Scientist: The binder covers a stretch of strands and flanking loops on RNA 2',3'-cyclic phosphodiesterase from Pseudonocardia.

The target sequence: MPLVSRFVALVPPPEVRAAIRALLPSAPQVRWTAPAQWHVTLRFLGQADPPDLAAIAQGTAPFTLAVRGAGRFDDRVLWAALAGETDRLHALAAALGAADYRPHLTLGFGSGLSPLVTALRELRTPPWTVREIVLFRSERGVYSPLGSWALSGP

The starting design, a three-helix minibinder: QELNPEQFLEDMAFYLDQYLANKKGKKYYKKFIKLFDKLFKALESKEKLNKYTYKDFKKILDELE

Predicted structure:
Amino acid sequence: MPLVSRFVALVPPPEVRAAIRALLPSAPQVRWTAPAQWHVTLRFLGQADPPDLAAIAQGTAPFTLAVRGAGRFDDRVLWAALAGETDRLHALAAALGAADYRPHLTLGFGSGLSPLVTALRELRTPPWTVREIVLFRSERGVYSPLGSWALSGP
Amino acid sequence: QELNPEQFLEDMAFYLDQYLANKKGKKYYKKFIKLFDKLFKALESKEKLNKYTYKDFKKILDELE
Repeated sequence: MPLVSRFVALVPPPEVRAAIRALLPSAPQVRWTAPAQWHVTLRFLGQADPPDLAAIAQGTAPFTLAVRGAGRFDDRVLWAALAGETDRLHALAAALGAADYRPHLTLGFGSGLSPLVTALRELRTPPWTVREIVLFRSERGVYSPLGSWALSGP
Repeated sequence: QELNPEQFLEDMAFYLDQYLANKKGKKYYKKFIKLFDKLFKALESKEKLNKYTYKDFKKILDELE
């Protein structure tokens, strides 16, 4: 049977995704993820039921993020680094039940990423306001939104 | 069942991404990265990839959960 799971994430707005895409170099060693798939995971659920997303969103004020720089995990995963109100990002992930939260926006998978991370030191976007969280179903590489909740806290 | 290499990579990439964001345990991370590296290299050679199945992949994910 195919693997099916759920996760809660932020989706950068289209103008932010376009800004990132415009700054990515040609790099044949990287299998780039599609901009339509770009997200910042807040909580992986797998088969677990989500917490009360409406209540959490109602208790969370909108906050500002930006992309600044890039990094890698074990020279296999290239990611865009997050900046801005990252304390609030961590707090939201914790409220959603995430543990050992390591925020990132995966850009692609490959090998020999260290020079690419260096080349992307100047990767940056204008800031954006995070205004909602999205619950996704993931199946066979397709992410389907199941719902979204506005951040409407004080 | 014959493995669809693109679908298999997409599944691996998704779970690796989620594991990196929300999972604990240096040993679980290392085990998953080791598998991912093995399978990513196998995608460069279609002959080697045919040795892997979704059953093998799912077995490793079950060990991580």

Colleague: Its first helix lies across the target's strands, with the other two touching the edges. All structures and binding effects here are computed, not measured.

Scientist: Do p.Ala21Ile and p.Tyr29Trp in the binder weaken the interaction?

Colleague: Yes, they are predicted to. Ala21 sits against target Thr41, and Tyr29 against target Asp74. Both replacements are bulkier and may crowd the site, but no reliable pose emerges. The start remains the running best.

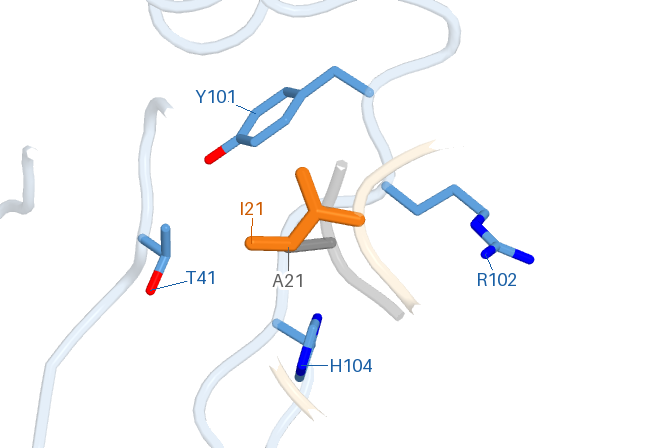
p.Ala21Ile near target Thr41 and Arg102, with the old side chain gray, the new orange and target residues blue. The close-ups each come from a single predicted structure, whose polar contacts are dashed; only those that persist from model to model count as bonds in the text.

Scientist: Is binding impaired by p.Phe14Leu with p.Leu61Met?

Colleague: Yes, in the prediction, and the placement becomes uncertain. Phe14 nestles among target Phe7, Phe44 and Tyr143, while third-helix Leu61 touches target Leu3. Leucine may fill that aromatic pocket less well.

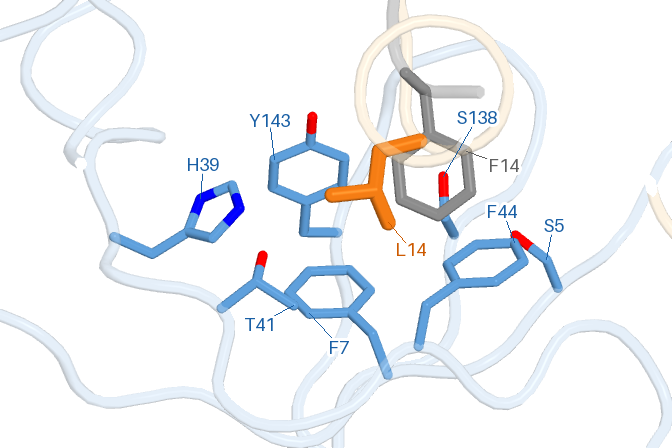
p.Phe14Leu among target Phe7, Phe44 and Tyr143.

Scientist: Do p.Tyr15Arg and p.Leu16Val improve affinity?

Colleague: No, predicted affinity drops, without a dependable pose. Tyr15 covers target Leu3 and Phe44, and Leu16 meets target Val77 and Phe109. Adding charge and shortening a side chain could both hurt on such greasy surfaces.

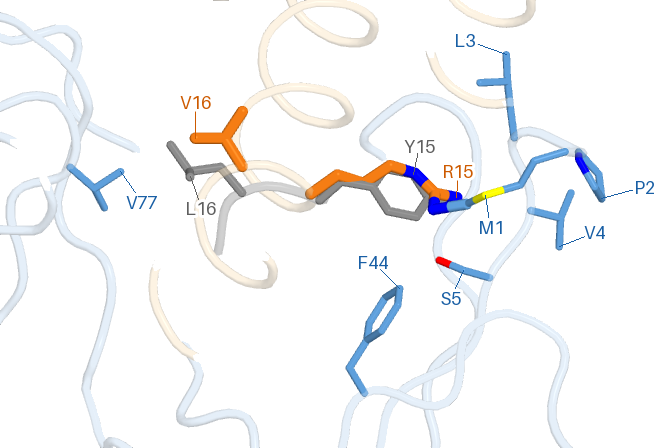
p.Tyr15Arg and p.Leu16Val near target Leu3, Phe44 and Val77.

Scientist: Does p.Leu9Gln with p.Phe36Met confer better recognition?

Colleague: No, modelled recognition worsens. Leu9 leans on target Arg31, and second-helix Phe36 on target Phe109. Losing hydrophobic bulk may matter, though the variant's position is unresolved.

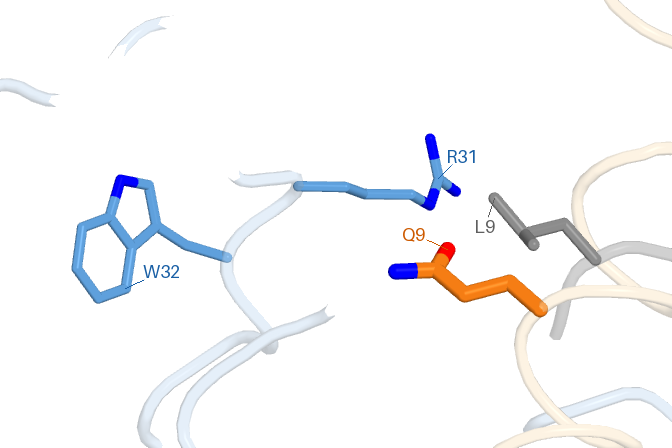
p.Leu9Gln, overlaid on the earlier pose, near target Arg31 and Trp32.

Scientist: Are p.Tyr19Met and p.Tyr29Phe worth making?

Colleague: Probably, yes: a gain in binding is predicted. Without its hydroxyl, residue 29 shifts from target Asp74 to Phe73, a plausible match between nonpolar rings. Residue 19 only grazes target Arg102 either way. This pair becomes the running best.

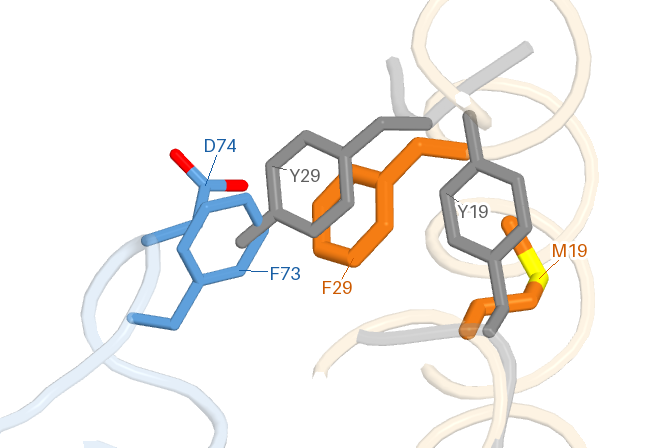
p.Tyr29Phe and p.Tyr19Met, with target Phe73 and Asp74.

Scientist: Do p.Glu10Ala, p.Asp17Gly and p.Ala21Lys weaken the interaction?

Colleague: Yes, sharply, by prediction, leaving no trustworthy pose. Glu10 forms a salt bridge with target Arg31, and Asp17 hydrogen-bonds to target His39, His104 and Thr106. Both carboxylates disappear, while Lys21 may bring unwelcome charge near target Arg102.

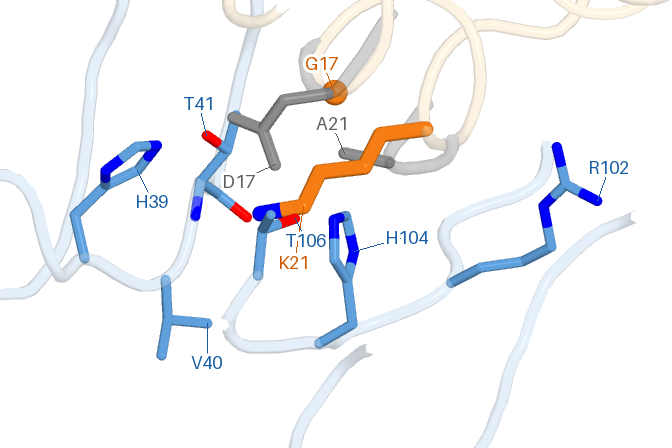
p.Ala21Lys and p.Asp17Gly, overlaid on the earlier pose, near target His39, Arg102 and His104.

Scientist: Is binding impaired by p.Glu6Asp, p.Leu20Val, p.Asn22Ala and p.Phe29Met?

Colleague: No, predicted binding is preserved. The shorter Asp6 loses the salt bridge to target Arg31, but Val20 and Met29 still reach target Phe73, and Ala22, like the asparagine, only brushes the target. New contacts from the binder's tail to target Phe44 may compensate. The running best stands.

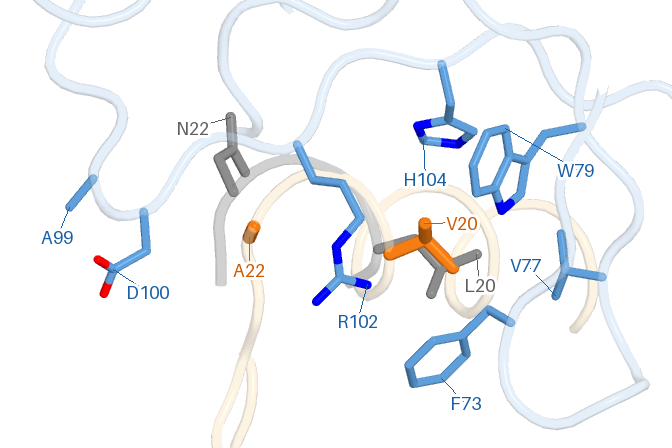
p.Leu20Val and p.Asn22Ala near target Phe73, Val77 and Asp100.

Scientist: Do p.Ala13Glu, p.Leu20Ala and p.Lys26Trp improve affinity?

Colleague: Yes, computed affinity improves. Glu13 adds a salt bridge to target Arg31 while still touching Phe109. Where Lys26 has no lasting contact, tryptophan lies against target Phe73 and Arg102. Ala20 gives up target Val77 but may make room for that ring. All three enter the running best.

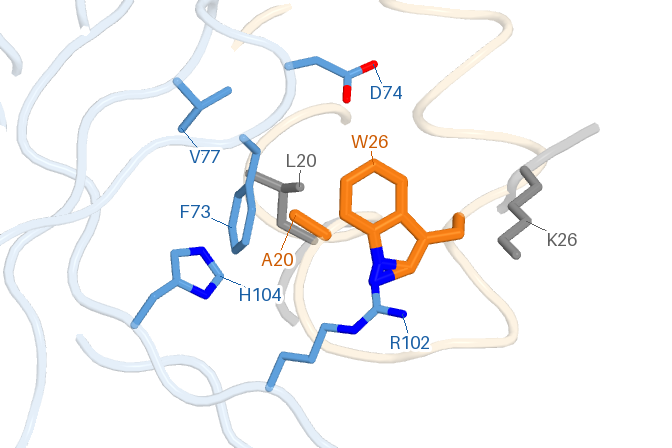
p.Leu20Ala and p.Lys26Trp beside target Phe73 and Arg102.

Scientist: Do p.Leu9Ile, p.Phe14Lys, p.Ala20Leu and p.Trp26Lys confer better recognition?

Colleague: No, predicted recognition is far worse. The binder sits differently, with Ile9 on target Phe109 instead of Arg31. Leu20 reaches target Arg102, but residue 26 loses its hold. Lys14 hydrogen-bonds to target His39 and Tyr143, yet placing a charge among aromatic rings is probably costly.

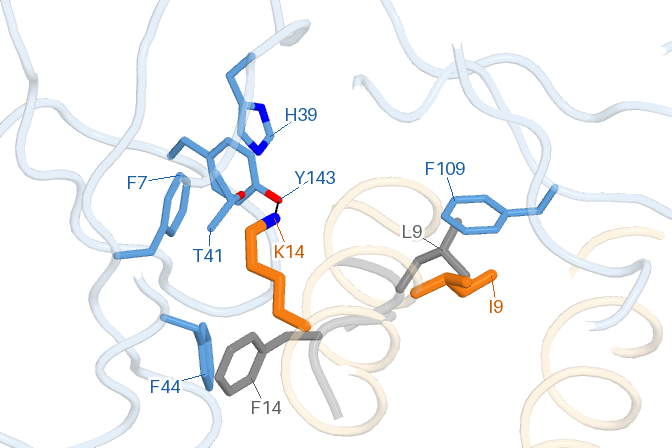
p.Phe14Lys and p.Leu9Ile in the new pose, old binder overlaid, near target Phe7, Phe109 and Tyr143.

Scientist: Are p.Phe14Met, p.Gln18Arg and p.Met19Leu worth making?

Colleague: Probably not; binding is predicted to fall steeply, with no credible pose. All three original residues touch target Phe44, and Gln18 also hydrogen-bonds to target Thr41. Losing a ring and inserting a long cation may spoil that patch.

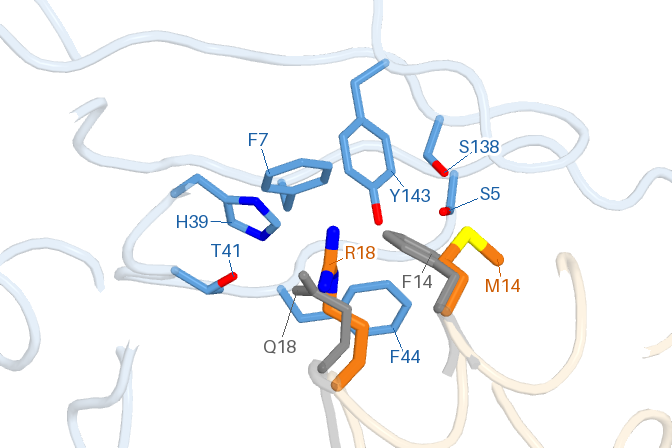
p.Phe14Met and p.Gln18Arg near target Phe7, Thr41 and Phe44.

Scientist: Do p.Asp17Tyr and p.Lys30Tyr weaken the interaction?

Colleague: Yes, the predicted loss is large, and the binder cannot be placed with confidence. Tyrosine probably fits poorly where Asp17 meets the target's histidines, and it cannot replace Lys30's salt bridge to target Asp74.

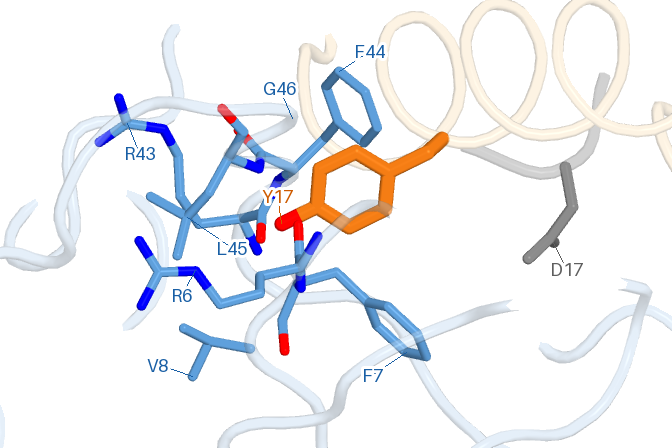
p.Asp17Tyr, overlaid on the earlier pose, with target Arg6, Phe7 and Phe44.

Scientist: Is binding impaired by p.Leu9Ser with p.Glu13Gln?

Colleague: Yes, badly, in the prediction. Both original residues engage target Arg31, Leu9 by packing and Glu13 by charge. Serine is small and glutamine neutral, so both interactions probably suffer, though no firm pose shows it.

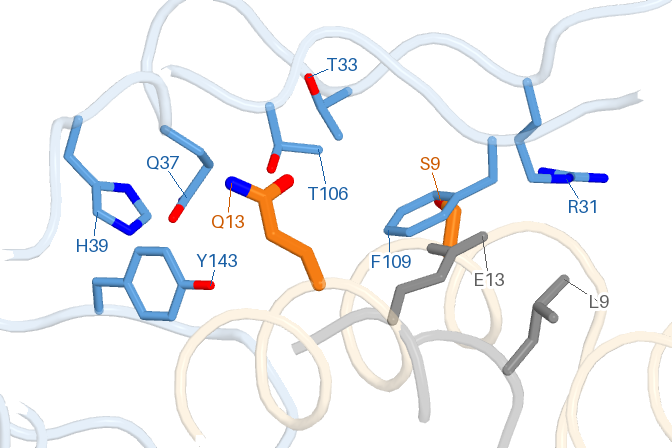
p.Glu13Gln and p.Leu9Ser near target Arg31 and Phe109.

Scientist: Do p.Gln7Glu, p.Trp26Lys, p.Ile33Gly and p.Glu65Gln improve affinity?

Colleague: No, predicted affinity drops greatly. Glu7 gains a salt bridge to target Arg140, and the terminal residue stays marginal. But Lys26 abandons target Phe73, and Gly33 trades packing on target Arg76 for a backbone hydrogen bond. Glycine may also loosen the second helix.

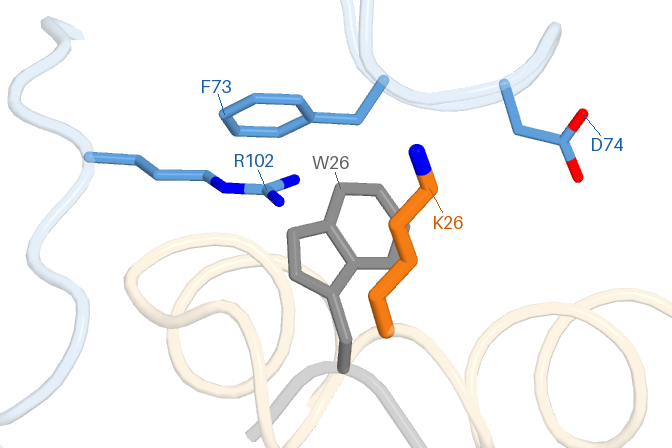
p.Trp26Lys beside target Phe73, Asp74 and Arg102.

Scientist: Do p.Glu10Gln, p.Asp17Ser and p.Phe29Thr confer better recognition?

Colleague: No, modelled recognition worsens markedly. Ser17 touches target Thr106 and Phe109 but makes none of the aspartate's hydrogen bonds. Thr29 loses target Phe73 and Val77. Those losses seem to outweigh Gln10 settling against target Gly141.

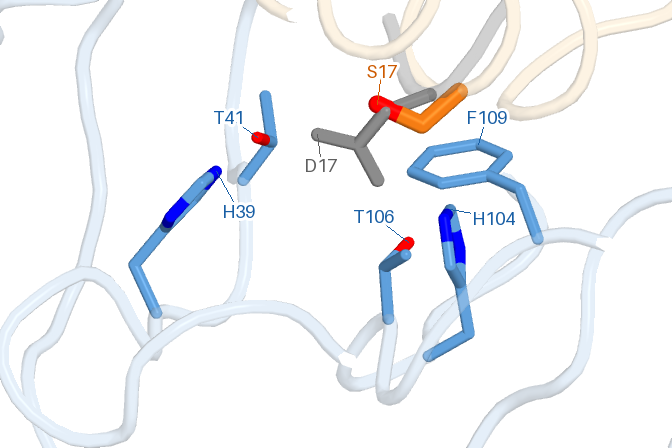
p.Asp17Ser near target His39, His104 and Thr106.

Scientist: Are p.Glu10Val, p.Gln18Glu, p.Met19Gly and p.Lys30Asn worth making?

Colleague: Probably not; a large fall in binding is expected. Residue 10 stays peripheral. Glu18 keeps the hydrogen bond to target Thr41 but loses Phe7 and puts charge beside Phe44. Gly19 leaves target Phe44, and Asn30 leaves target Asp74.

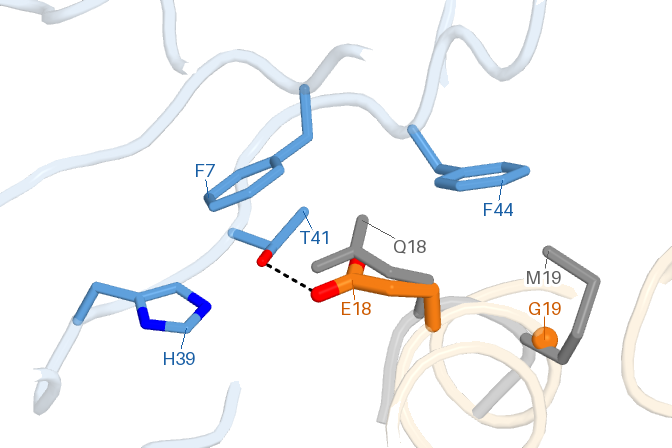
p.Gln18Glu and p.Met19Gly near target Phe7, Thr41 and Phe44.

Scientist: Do p.Gln7Glu, p.Ala21Ile and p.Phe40Lys weaken the interaction?

Colleague: Yes, the computed interaction weakens. Glu7 pairs with target Arg140, and Ile21 adds contact with target Thr41 and Tyr101. However, Lys40 loses phenylalanine's contact with target Gly110, and binder Leu16 slips off target Phe109. The contacts don't single out a cause.

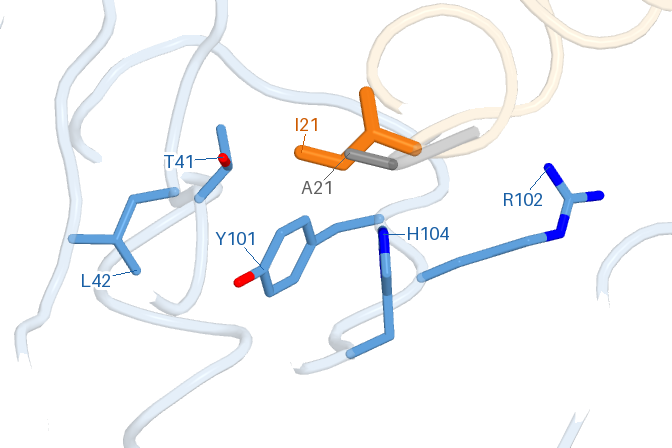
p.Ala21Ile near target Thr41, Tyr101 and Arg102.

Scientist: Is binding impaired by p.Phe8Leu, p.Asp11Ala, p.Gln18Met and p.Asn22Thr?

Colleague: Not at all; predicted binding is enhanced. Met18 gives up the hydrogen bond to target Thr41 but still fits against Phe7 and Phe44, which may suit a nonpolar chain. Thr22 settles on target Ala98, residue 11 moves from target Leu3 to Arg140, and residue 8 stays off the interface. All four are kept.

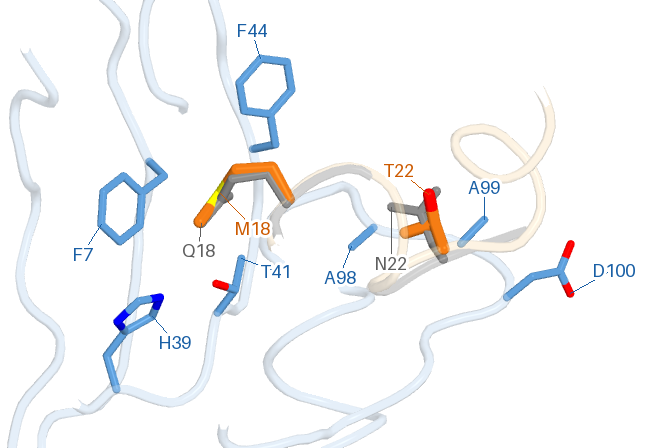
p.Gln18Met and p.Asn22Thr near target Phe7, Phe44 and Ala98.

Scientist: Which design is best overall?

Colleague: That one, with a confidently modelled interface and predicted binding far better than the start.

Its sequence: QELNPEQLLEAMEFYLDMMAATKKGWKYFKKFIKLFDKLFKALESKEKLNKYTYKDFKKILDELE

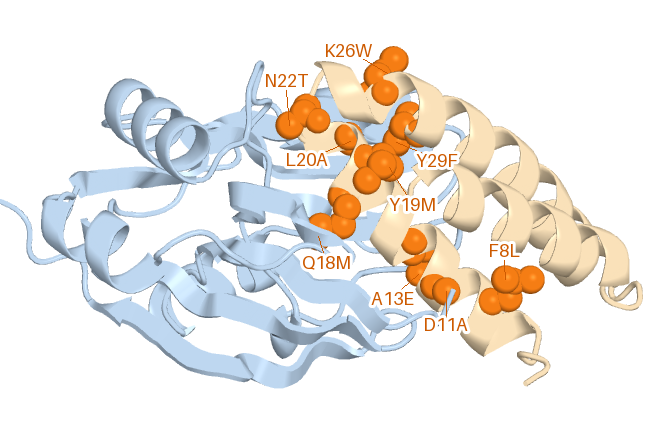
The final complex, target pale blue and binder pale orange, with changed side chains as orange spheres.

Scientist: What does this target want from a binder?

Colleague: Mutations come in groups, so individual roles are inferred. On the binder's first helix, the predictions favor Phe14 in the pocket of target Phe7, Phe44 and Tyr143, with methionines at 18 and 19 alongside. They favor Asp17 facing target His39, His104 and Thr106, and Leu9 and Glu13 at target Arg31.

Around target Phe73, they favor Trp26 and Phe29 beside a small Ala20, although methionine at 29 is tolerated in one combination. Nearby, they favor Lys30 pairing with target Asp74, and hydrophobic residues at 16, 33, 36 and 40 along the edge from target Arg76 to Gly110.

They disfavor replacing Phe14 or Asp17, charge at 18, bulk at 21 and glycine within the helices. An extra salt bridge at the rim does not appear to make up for lost packing.